Nanobody substitutions against a Cocleimonas immunity protein

A phenylalanine in a loop near the N terminus marks this site on immunity protein 51 of a polymorphic toxin system from Cocleimonas. Nearby helices supply serines, glutamates and hydrophobic side chains. All structures and binding effects here are inferred by computation, not observed.

Target sequence, possibly a single domain: MSNNFDPCVIEKSPINGNFTLWLSEQEGIVEWLEQKHQHSQGNIWHGIIRAFYETRELSLSDYYIEPEGDVFVAYTKTESIANSMATVILELLEKKSLMLEMADYAEKHGYF

Starting nanobody: QVQLQESGGGLVQPGGSLRLSCAASGSIEDFYGMGWYRQPPGKQREWVATITSGDRTIYADSVKGRFAISRDNAKNTVYLQMNDLKPEDTAVYYCNALTDDGESWGQGTQVTVSS

In silico complex, binder last:
Amino acid sequence: MSNNFDPCVIEKSPINGNFTLWLSEQEGIVEWLEQKHQHSQGNIWHGIIRAFYETRELSLSDYYIEPEGDVFVAYTKTESIANSMATVILELLEKKSLMLEMADYAEKHGYF
Amino acid sequence: QVQLQESGGGLVQPGGSLRLSCAASGSIEDFYGMGWYRQPPGKQREWVATITSGDRTIYADSVKGRFAISRDNAKNTVYLQMNDLKPEDTAVYYCNALTDDGESWGQGTQVTVSS
Repeated sequence: MSNNFDPCVIEKSPINGNFTLWLSEQEGIVEWLEQKHQHSQGNIWHGIIRAFYETRELSLSDYYIEPEGDVFVAYTKTESIANSMATVILELLEKKSLMLEMADYAEKHGYF
Repeated sequence: QVQLQESGGGLVQPGGSLRLSCAASGSIEDFYGMGWYRQPPGKQREWVATITSGDRTIYADSVKGRFAISRDNAKNTVYLQMNDLKPEDTAVYYCNALTDDGESWGQGTQVTVSS
């Protein structure tokens, strides 16, 4: 059973009740950033998300982030925390200026 | 710290409607997202609906087509219109928001759907 945060997918583990947030390969700015920095898209997303959370003084301690090539993956213990990151990703996809601002921050801080 | 306060819960017959409100202490235009969760009696809290900063609405399968989330930025309020209510919708409903202060929760409002 997945939540419809398309393109983000959130699934609950039947084993331990934890949640997995998946983001498959995306077109657009992140694709350009992938080429510019010569990193997998999963790692580009990781850097951008770290920039977003850090600039807002939000903690990533509730997430276990482990990108798998061009796929971004985060694990959480609660659904609301997974949903929160999904909404952040949706905003970054919607707002080009925000995405570019976070990418600049990530580049300057060595997160790529 | 952002504060959230739910209202509009109550007792309703199956097939009826209710509108929940969630008033926020801050400007909801600056929030990264808001949503509704519910906790049925004796069960874990479950996600119901989300509205993003771009007004994209997202629903759990169990409520899709019956519930509608919306917001009024001028009133700093998010709503949950609940139609065709069923006994299974009986729960305490919680408002949730992600802001620069992190995740915030309201105290909840009881919805009881019973004959």

Residues are numbered sequentially along each chain, without an antibody numbering scheme. Substitutions are always in the binder, whose three variable loops are CDR1, CDR2 and CDR3. Each variant is compared with the parent sequence, the best design up to that point.

1. In CDR2, Gly54 grazes target Glu94, and Ile58 packs against target Asn4 and Phe5. Would Gly54Leu with Ile58Phe be worth keeping? No, predicted binding declines sharply. Leu54 rests on target Glu94, and Phe58 reaches target Phe5 and Leu90 but loses Asn4. New polar contacts form elsewhere, so the contacts do not readily explain the loss.

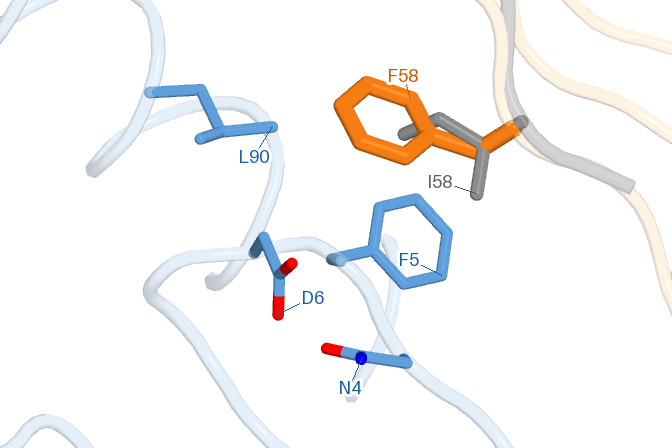
Ile58Phe near target Asn4, Phe5 and Leu90, with the old side chain gray, the new one orange and target residues blue. The close-ups each come from a single predicted structure, whose polar contacts are dashed; the text counts only contacts that most of the models share.

2. Ser53 in CDR2 lightly brushes target Glu91 and Lys95. Is it true that the Ser53Asp variant binds more poorly? No, it is predicted to bind more strongly and becomes the parent sequence. Asp53 sits near the like-charged target Glu91, which hardly explains a gain. The benefit may lie elsewhere: binder Tyr32 reaches target Leu58, and the Gly33 backbone and Gln44 form hydrogen bonds to target Thr87 and Lys12, respectively, although binder Trp47 loses its backbone bond to target Glu79.

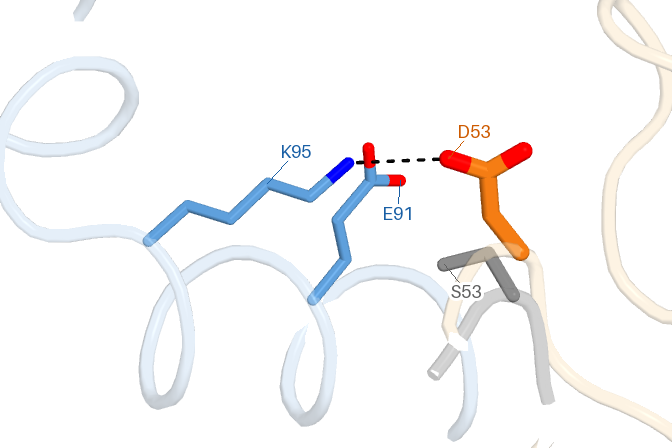
Ser53Asp beside target Glu91 and Lys95.

3. Tyr32 in CDR1 packs against target Phe52, Arg56, Leu58 and Val88 and hydrogen-bonds to that arginine. Binder Ile58 meets target Asn4 and Phe5, and Asn96 in CDR3 skims target Ser80. Do Tyr32Gly, Ile58Val and Asn96Asp together weaken the hold? Yes, the predicted hold is greatly reduced, and no reliable pose emerges. Losing the tyrosine ring is a plausible cause, though it is not isolated.

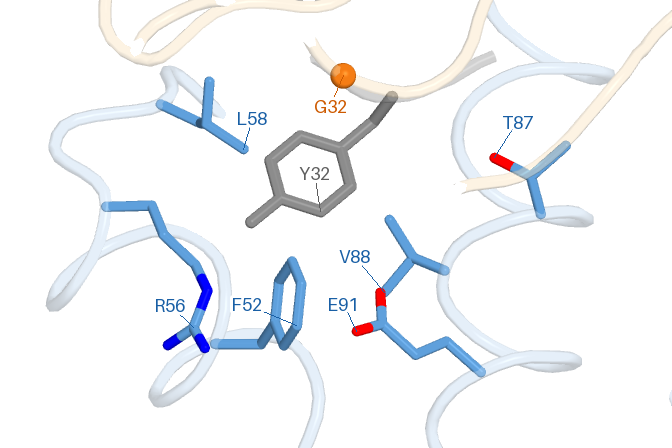
Tyr32Gly laid onto the earlier pose, near target Phe52, Arg56, Leu58 and Val88.

4. Binder Ile58 contacts target Asn4 and Phe5, while Asp101 in CDR3 has no steady partner. Does Ile58Leu with Asp101Tyr outperform the parent sequence? No, it is predicted to underperform. Leu58 keeps only target Phe5, and Tyr101 finds no lasting contact, so the added ring seems to contribute little here.

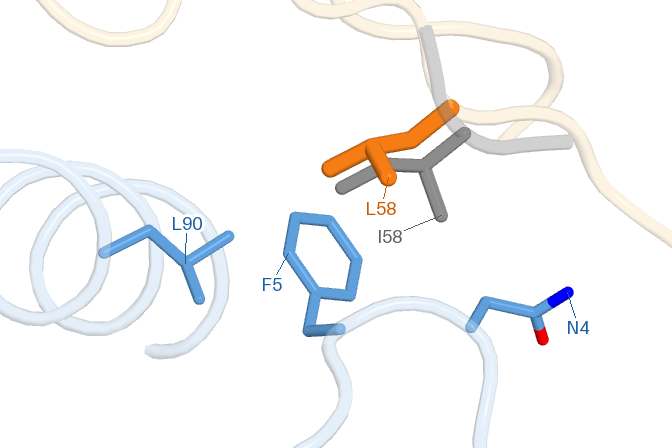
Ile58Leu near target Asn4, Phe5 and Leu90.

5. Binder Ile58 still meets target Asn4 and Phe5. In CDR3, Thr99 grazes target Leu58, and Glu103 hydrogen-bonds to target Ser80 and packs against Ile81. What are Ile58Leu, Thr99Asp and Glu103Ser likely to do to binding? They are predicted to enhance it, and all three carry forward. Leu58 keeps target Phe5, Asp99 remains peripheral and Ser103 loses steady contact. Binder Tyr32 trades target Leu58 for Glu91, and Trp47 regains its backbone bond to target Glu79. A subtle reseating may help, but no one substitution can be credited.

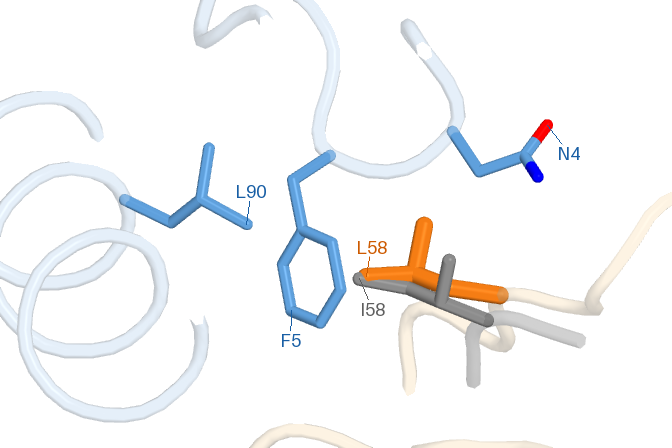
Ile58Leu with target Asn4, Phe5 and Leu90.

6. Gly33 in CDR1 lies just against target Thr87, and binder Asp101 now sits near the like-charged target Glu57. Would adopting Gly33His and Asp101Asn help? No, computed binding falls steeply. His33 packs against target Ser84 and Thr87 and hydrogen-bonds to the serine, while Asn101 has no steady partner. Binder Thr50 loses target Phe5, suggesting that the histidine's bulk shifts the interface.

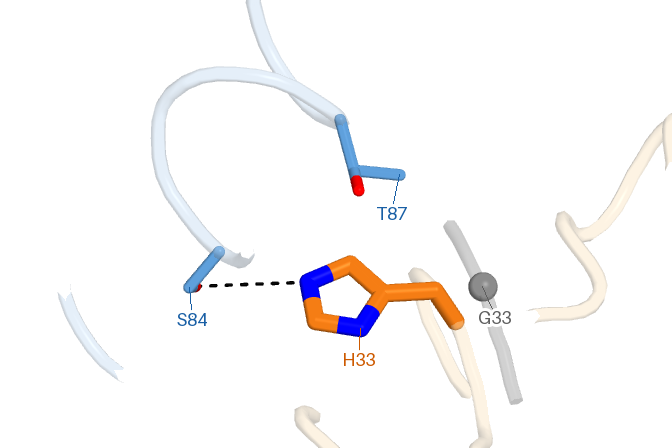
Gly33His beside target Ser84 and Thr87.

7. Binder Asp53 now forms a salt bridge with target Lys95, close to the acidic Glu91 and Glu94. Asp100 in CDR3 packs against and salt-bridges target Arg56, and bonds backbone to backbone with target Glu57. Is the variant with Asp53Ser and Asp100Glu the poorer binder? Yes, by a wide predicted margin. Ser53 hydrogen-bonds to target Glu91, but Glu100 only brushes target Arg56 and Leu58. Glutamate keeps the charge, yet its extra carbon probably spoils the geometry.

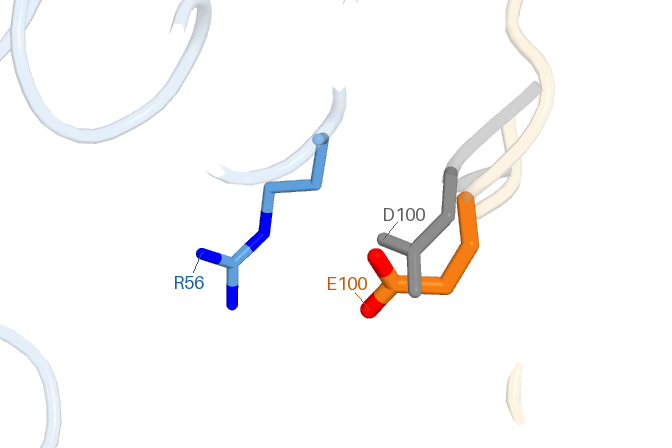
Asp100Glu beside target Arg56.

8. Leu98 in CDR3 packs against target Ser84 and Thr87. Does Leu98Met loosen the grip? Yes, the modelled grip is far weaker, with no dependable pose. Both residues are hydrophobic, so this helix surface seems to prefer leucine's branched shape to a longer, flexible chain.

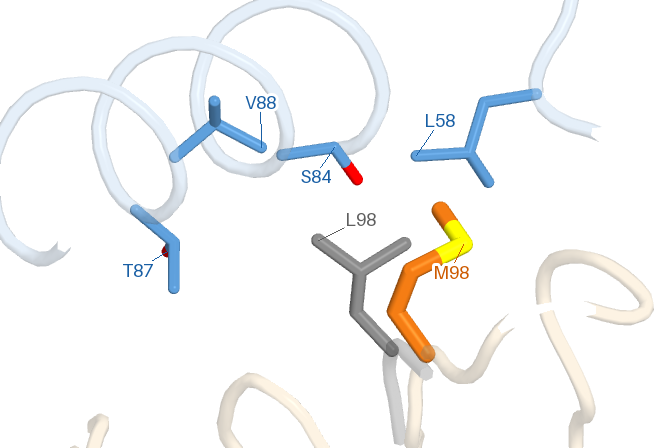
Leu98Met laid onto the earlier pose, near target Ser84, Thr87 and Val88.

9. Binder Tyr32 packs against target Phe52 and Glu91 and hydrogen-bonds to Arg56. Binder Leu98 covers target Ser84 and Thr87, and Asp100 holds target Arg56 and Glu57. Do Tyr32Asp, Leu98Val and Asp100Tyr beat the parent sequence? No, they fall far short in prediction, leaving the placement uncertain. A ring disappears, a hydrophobic side chain shortens and a salt bridge becomes impossible; any could be responsible.

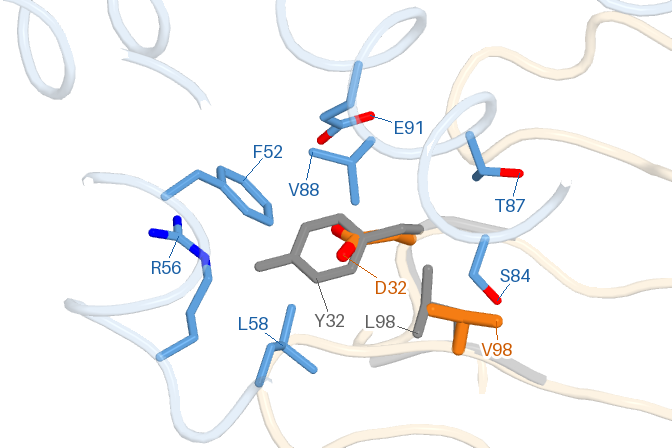
Tyr32Asp and Leu98Val laid onto the earlier pose, near target Phe52, Arg56, Ser84 and Thr87.

10. Binder Gly33 skims target Thr87, and Thr52 in CDR2 skims target Leu90 and Glu94. What should Gly33Ser with Thr52His do? The pair is expected to diminish binding greatly. The nanobody adopts a different pose, with His52 against target Trp22 and hydrogen-bonded to Glu68, and Ser33 grazing target Tyr75. The original pose may lack room for these larger residues.

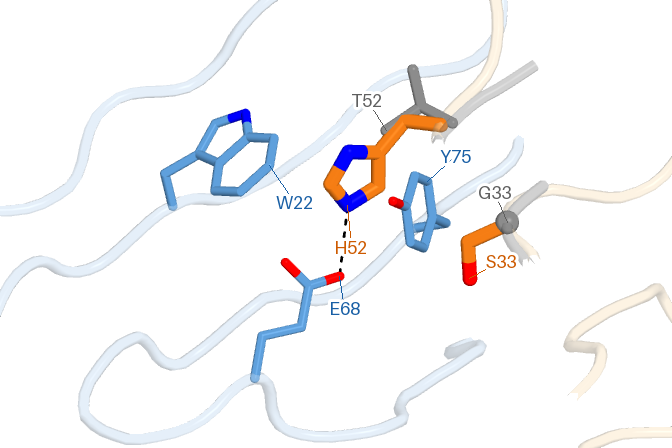
Thr52His and Gly33Ser near target Trp22, Glu68 and Tyr75, with the old binder laid onto the new pose.

11. Binder Tyr32 hydrogen-bonds to target Arg56, and Asp53 pairs with target Lys95. Are Tyr32Phe and Asp53Asn worth adopting? No, predicted binding drops heavily, and no trustworthy pose remains. These conservative substitutions remove a hydroxyl and a charge. The hydroxyl may matter, but its effect is not separated.

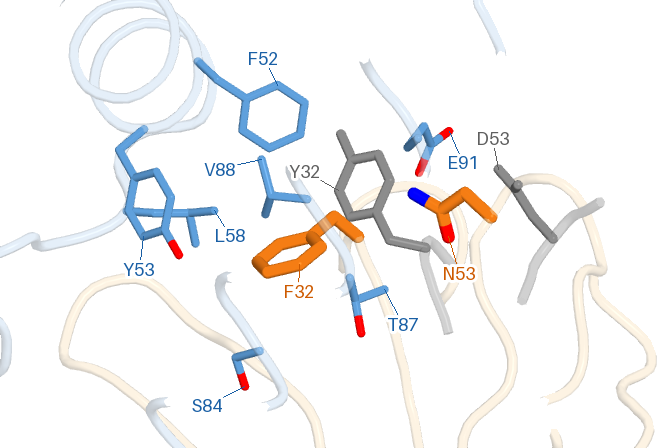
Tyr32Phe and Asp53Asn near target Phe52, Thr87 and Glu91.

12. Binder Tyr32 lies against target Phe52 and Glu91, Asp53 pairs with target Lys95, and Gly102 in CDR3 grazes target Leu58. Do Tyr32Ile, Asp53Ser and Gly102Gln make a weaker binder? Yes, a much weaker one in the model, with no settled pose. Isoleucine offers neither a flat ring nor a hydroxyl, and glutamine may restrict the loop.

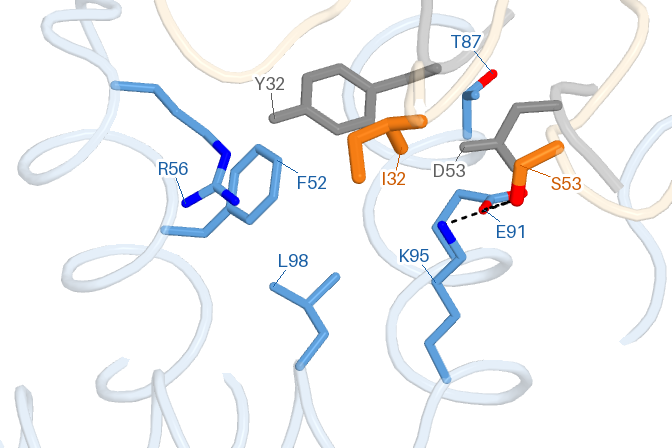
Tyr32Ile and Asp53Ser near target Phe52, Arg56, Glu91 and Lys95.

13. Binder Asp53 faces target Glu91, Glu94 and Lys95, while binder Leu58 rests on target Phe5. Do Asp53Ile and Leu58Met reduce the hold? Yes, the computed hold is severely reduced, and the pose is unresolved. Isoleucine probably suits those charged neighbours poorly, though methionine may share the blame.

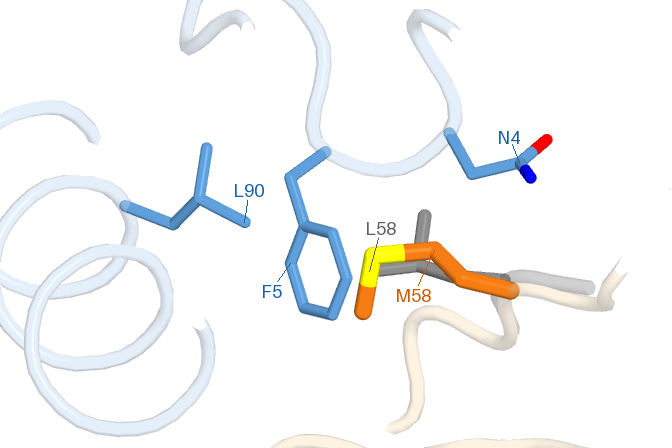
Leu58Met near target Asn4, Phe5 and Leu90.

14. Thr50 in CDR2 packs against target Phe5. Does Thr50Leu improve on the parent sequence? No, it is predicted to do far worse and yields no convincing pose. Leucine might seem a natural partner for an aromatic ring, but the space may fit only a small residue.

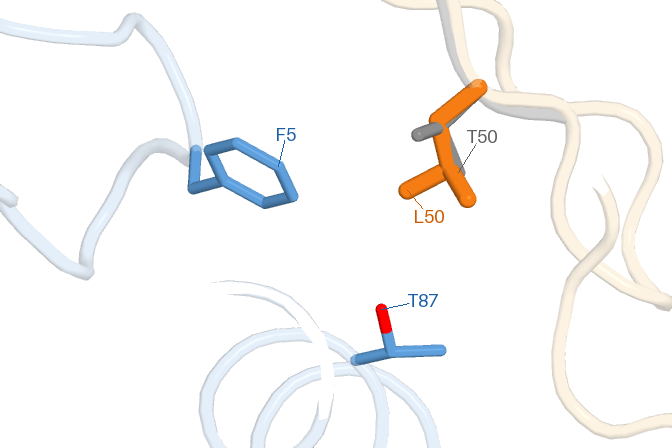
Thr50Leu between target Phe5 and Thr87.

15. What is Thr50Arg likely to do at that same contact with target Phe5? It is expected to diminish binding drastically, again without a reliable pose. Arginine differs chemically from leucine but also outgrows threonine, which supports crowding as the cause.

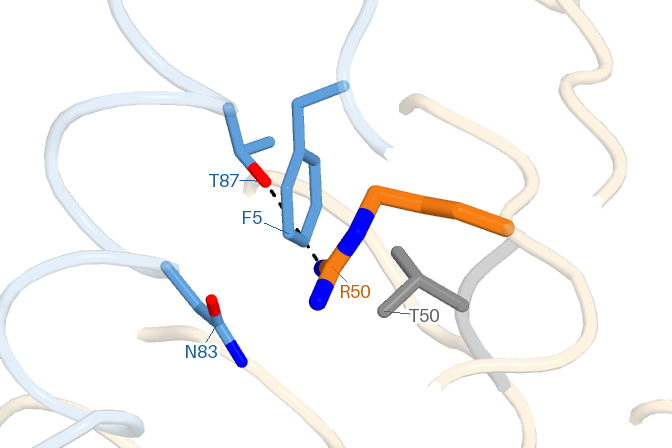
Thr50Arg near target Phe5, Asn83 and Thr87.

16. Binder Thr50 and Leu58 both touch target Phe5, and Asp100 pairs with target Arg56. Would Thr50Phe, Leu58Ile and Asp100Arg be worth retaining? No, modelled binding declines steeply, and the binder cannot be placed with confidence. Bulk at position 50 and a positive charge facing the target's arginine are both plausible liabilities.

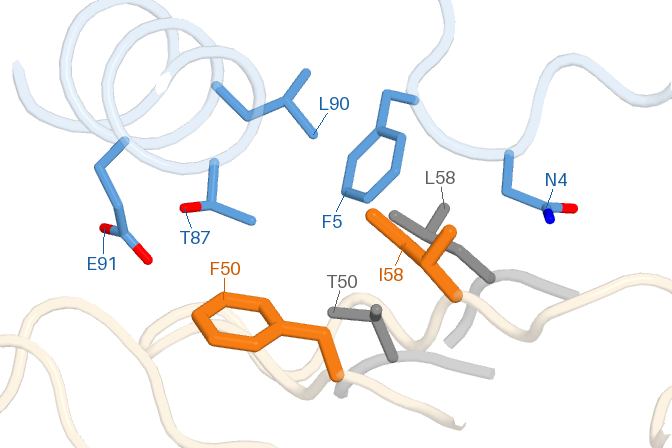
Leu58Ile and Thr50Phe near target Asn4, Phe5, Thr87 and Leu90.

17. Binder Tyr32 hydrogen-bonds to target Arg56, and Thr50 meets target Phe5. Does Tyr32Phe with Thr50His bind more poorly? Yes, far more poorly by prediction, with no clear pose. Enlarging position 50 could suffice, so this says little about the tyrosine hydroxyl.

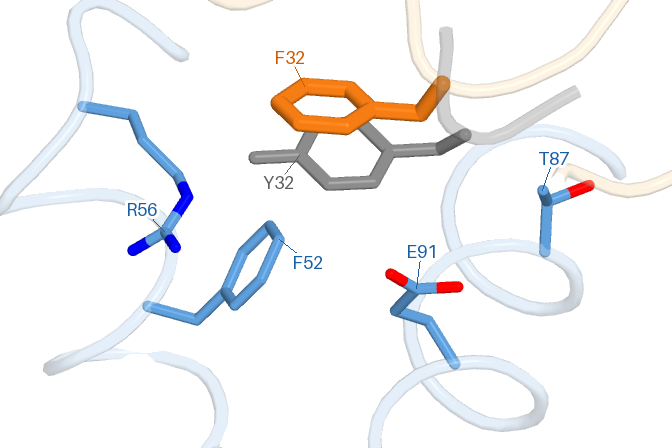
Tyr32Phe laid onto the earlier pose, near target Phe52, Arg56 and Glu91.

18. Binder Thr52 brushes target Leu90 and Glu94, while Asp99 and Gly102 brush target Leu58. Do Thr52Val, Asp99Ala and Gly102Asp weaken the hold? Yes, the predicted loss is large, and no firm pose appears. Such light contacts do not explain it; these residues may instead support loop shape.

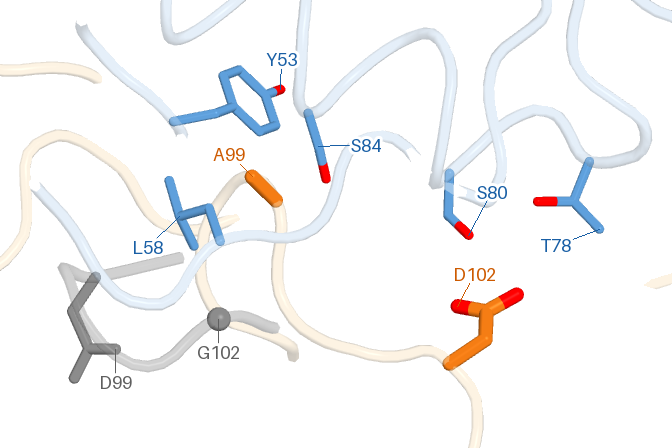
Asp99Ala and Gly102Asp laid onto the earlier pose, near target Leu58, Ser80 and Ser84.

19. Binder Asp53 pairs with target Lys95 but lies near Glu91 and Glu94, and binder Asp101 lies near target Glu57. Does Asp53Ser with Asp101Tyr outperform the parent sequence? Yes, it is predicted to bind better, and both substitutions are kept. Ser53 hydrogen-bonds to target Glu91, and Tyr101 packs against target Glu57. Relief of charge repulsion is a plausible reason. Each substitution appeared earlier in a losing variant, and Asp53 once improved on serine, so their value seems to depend on context.

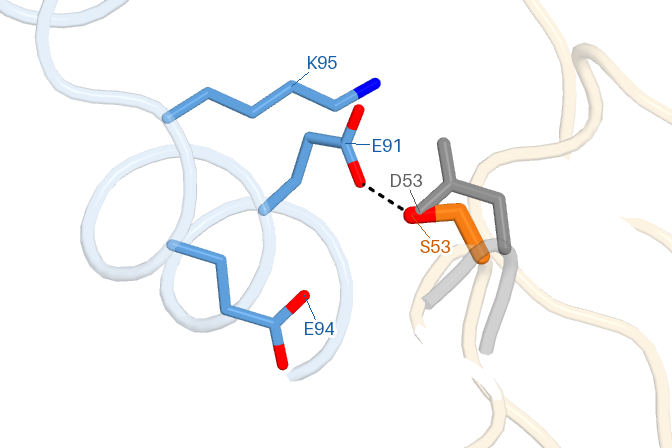
Asp53Ser near target Glu91, Glu94 and Lys95.

Variant 19 is the best overall, with a confidently modelled interface and predicted binding far above the start. It carries Ile58Leu, Thr99Asp, Asp101Tyr and Glu103Ser, with position 53 back to serine.

Final nanobody: QVQLQESGGGLVQPGGSLRLSCAASGSIEDFYGMGWYRQPPGKQREWVATITSGDRTLYADSVKGRFAISRDNAKNTVYLQMNDLKPEDTAVYYCNALDDYGSSWGQGTQVTVSS

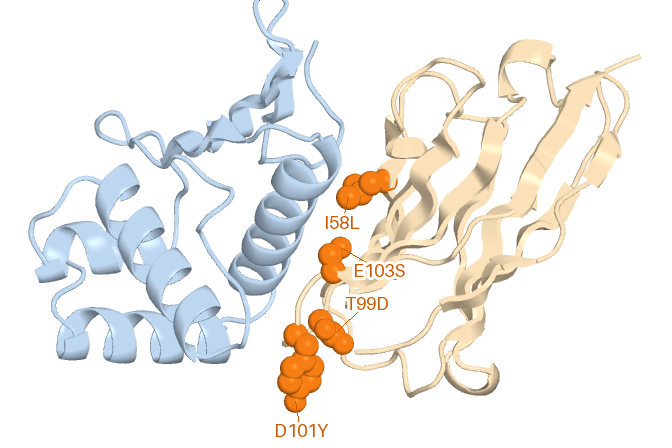
The final complex, with the target pale blue, the binder pale orange and side chains that differ from the start as orange spheres.

The predictions favor surrounding target Phe5 with binder Trp47, a small Thr50 and an aliphatic residue at 58, here leucine. Branched Leu98 suits target Ser84 and Thr87. Target Arg56 is best met by Tyr32, which also packs against target Phe52, and by the short acidic Asp100, although neither is tested alone. In the final setting, neutral Ser53 and Tyr101 suit target Glu91 and Glu57. Framework residues, never varied, complete the interface: Tyr37 and Trp105 lie on target Ser80, Gln44 bonds to target Lys12, and Asp61 and Lys64 bond to target Asn4.

The predictions most clearly disfavor larger residues at binder position 50 and methionine at 98. On the weaker evidence of combined substitutions, they also argue against replacing Tyr32 or Asp100 and against adding side chains at Gly33 or Gly102.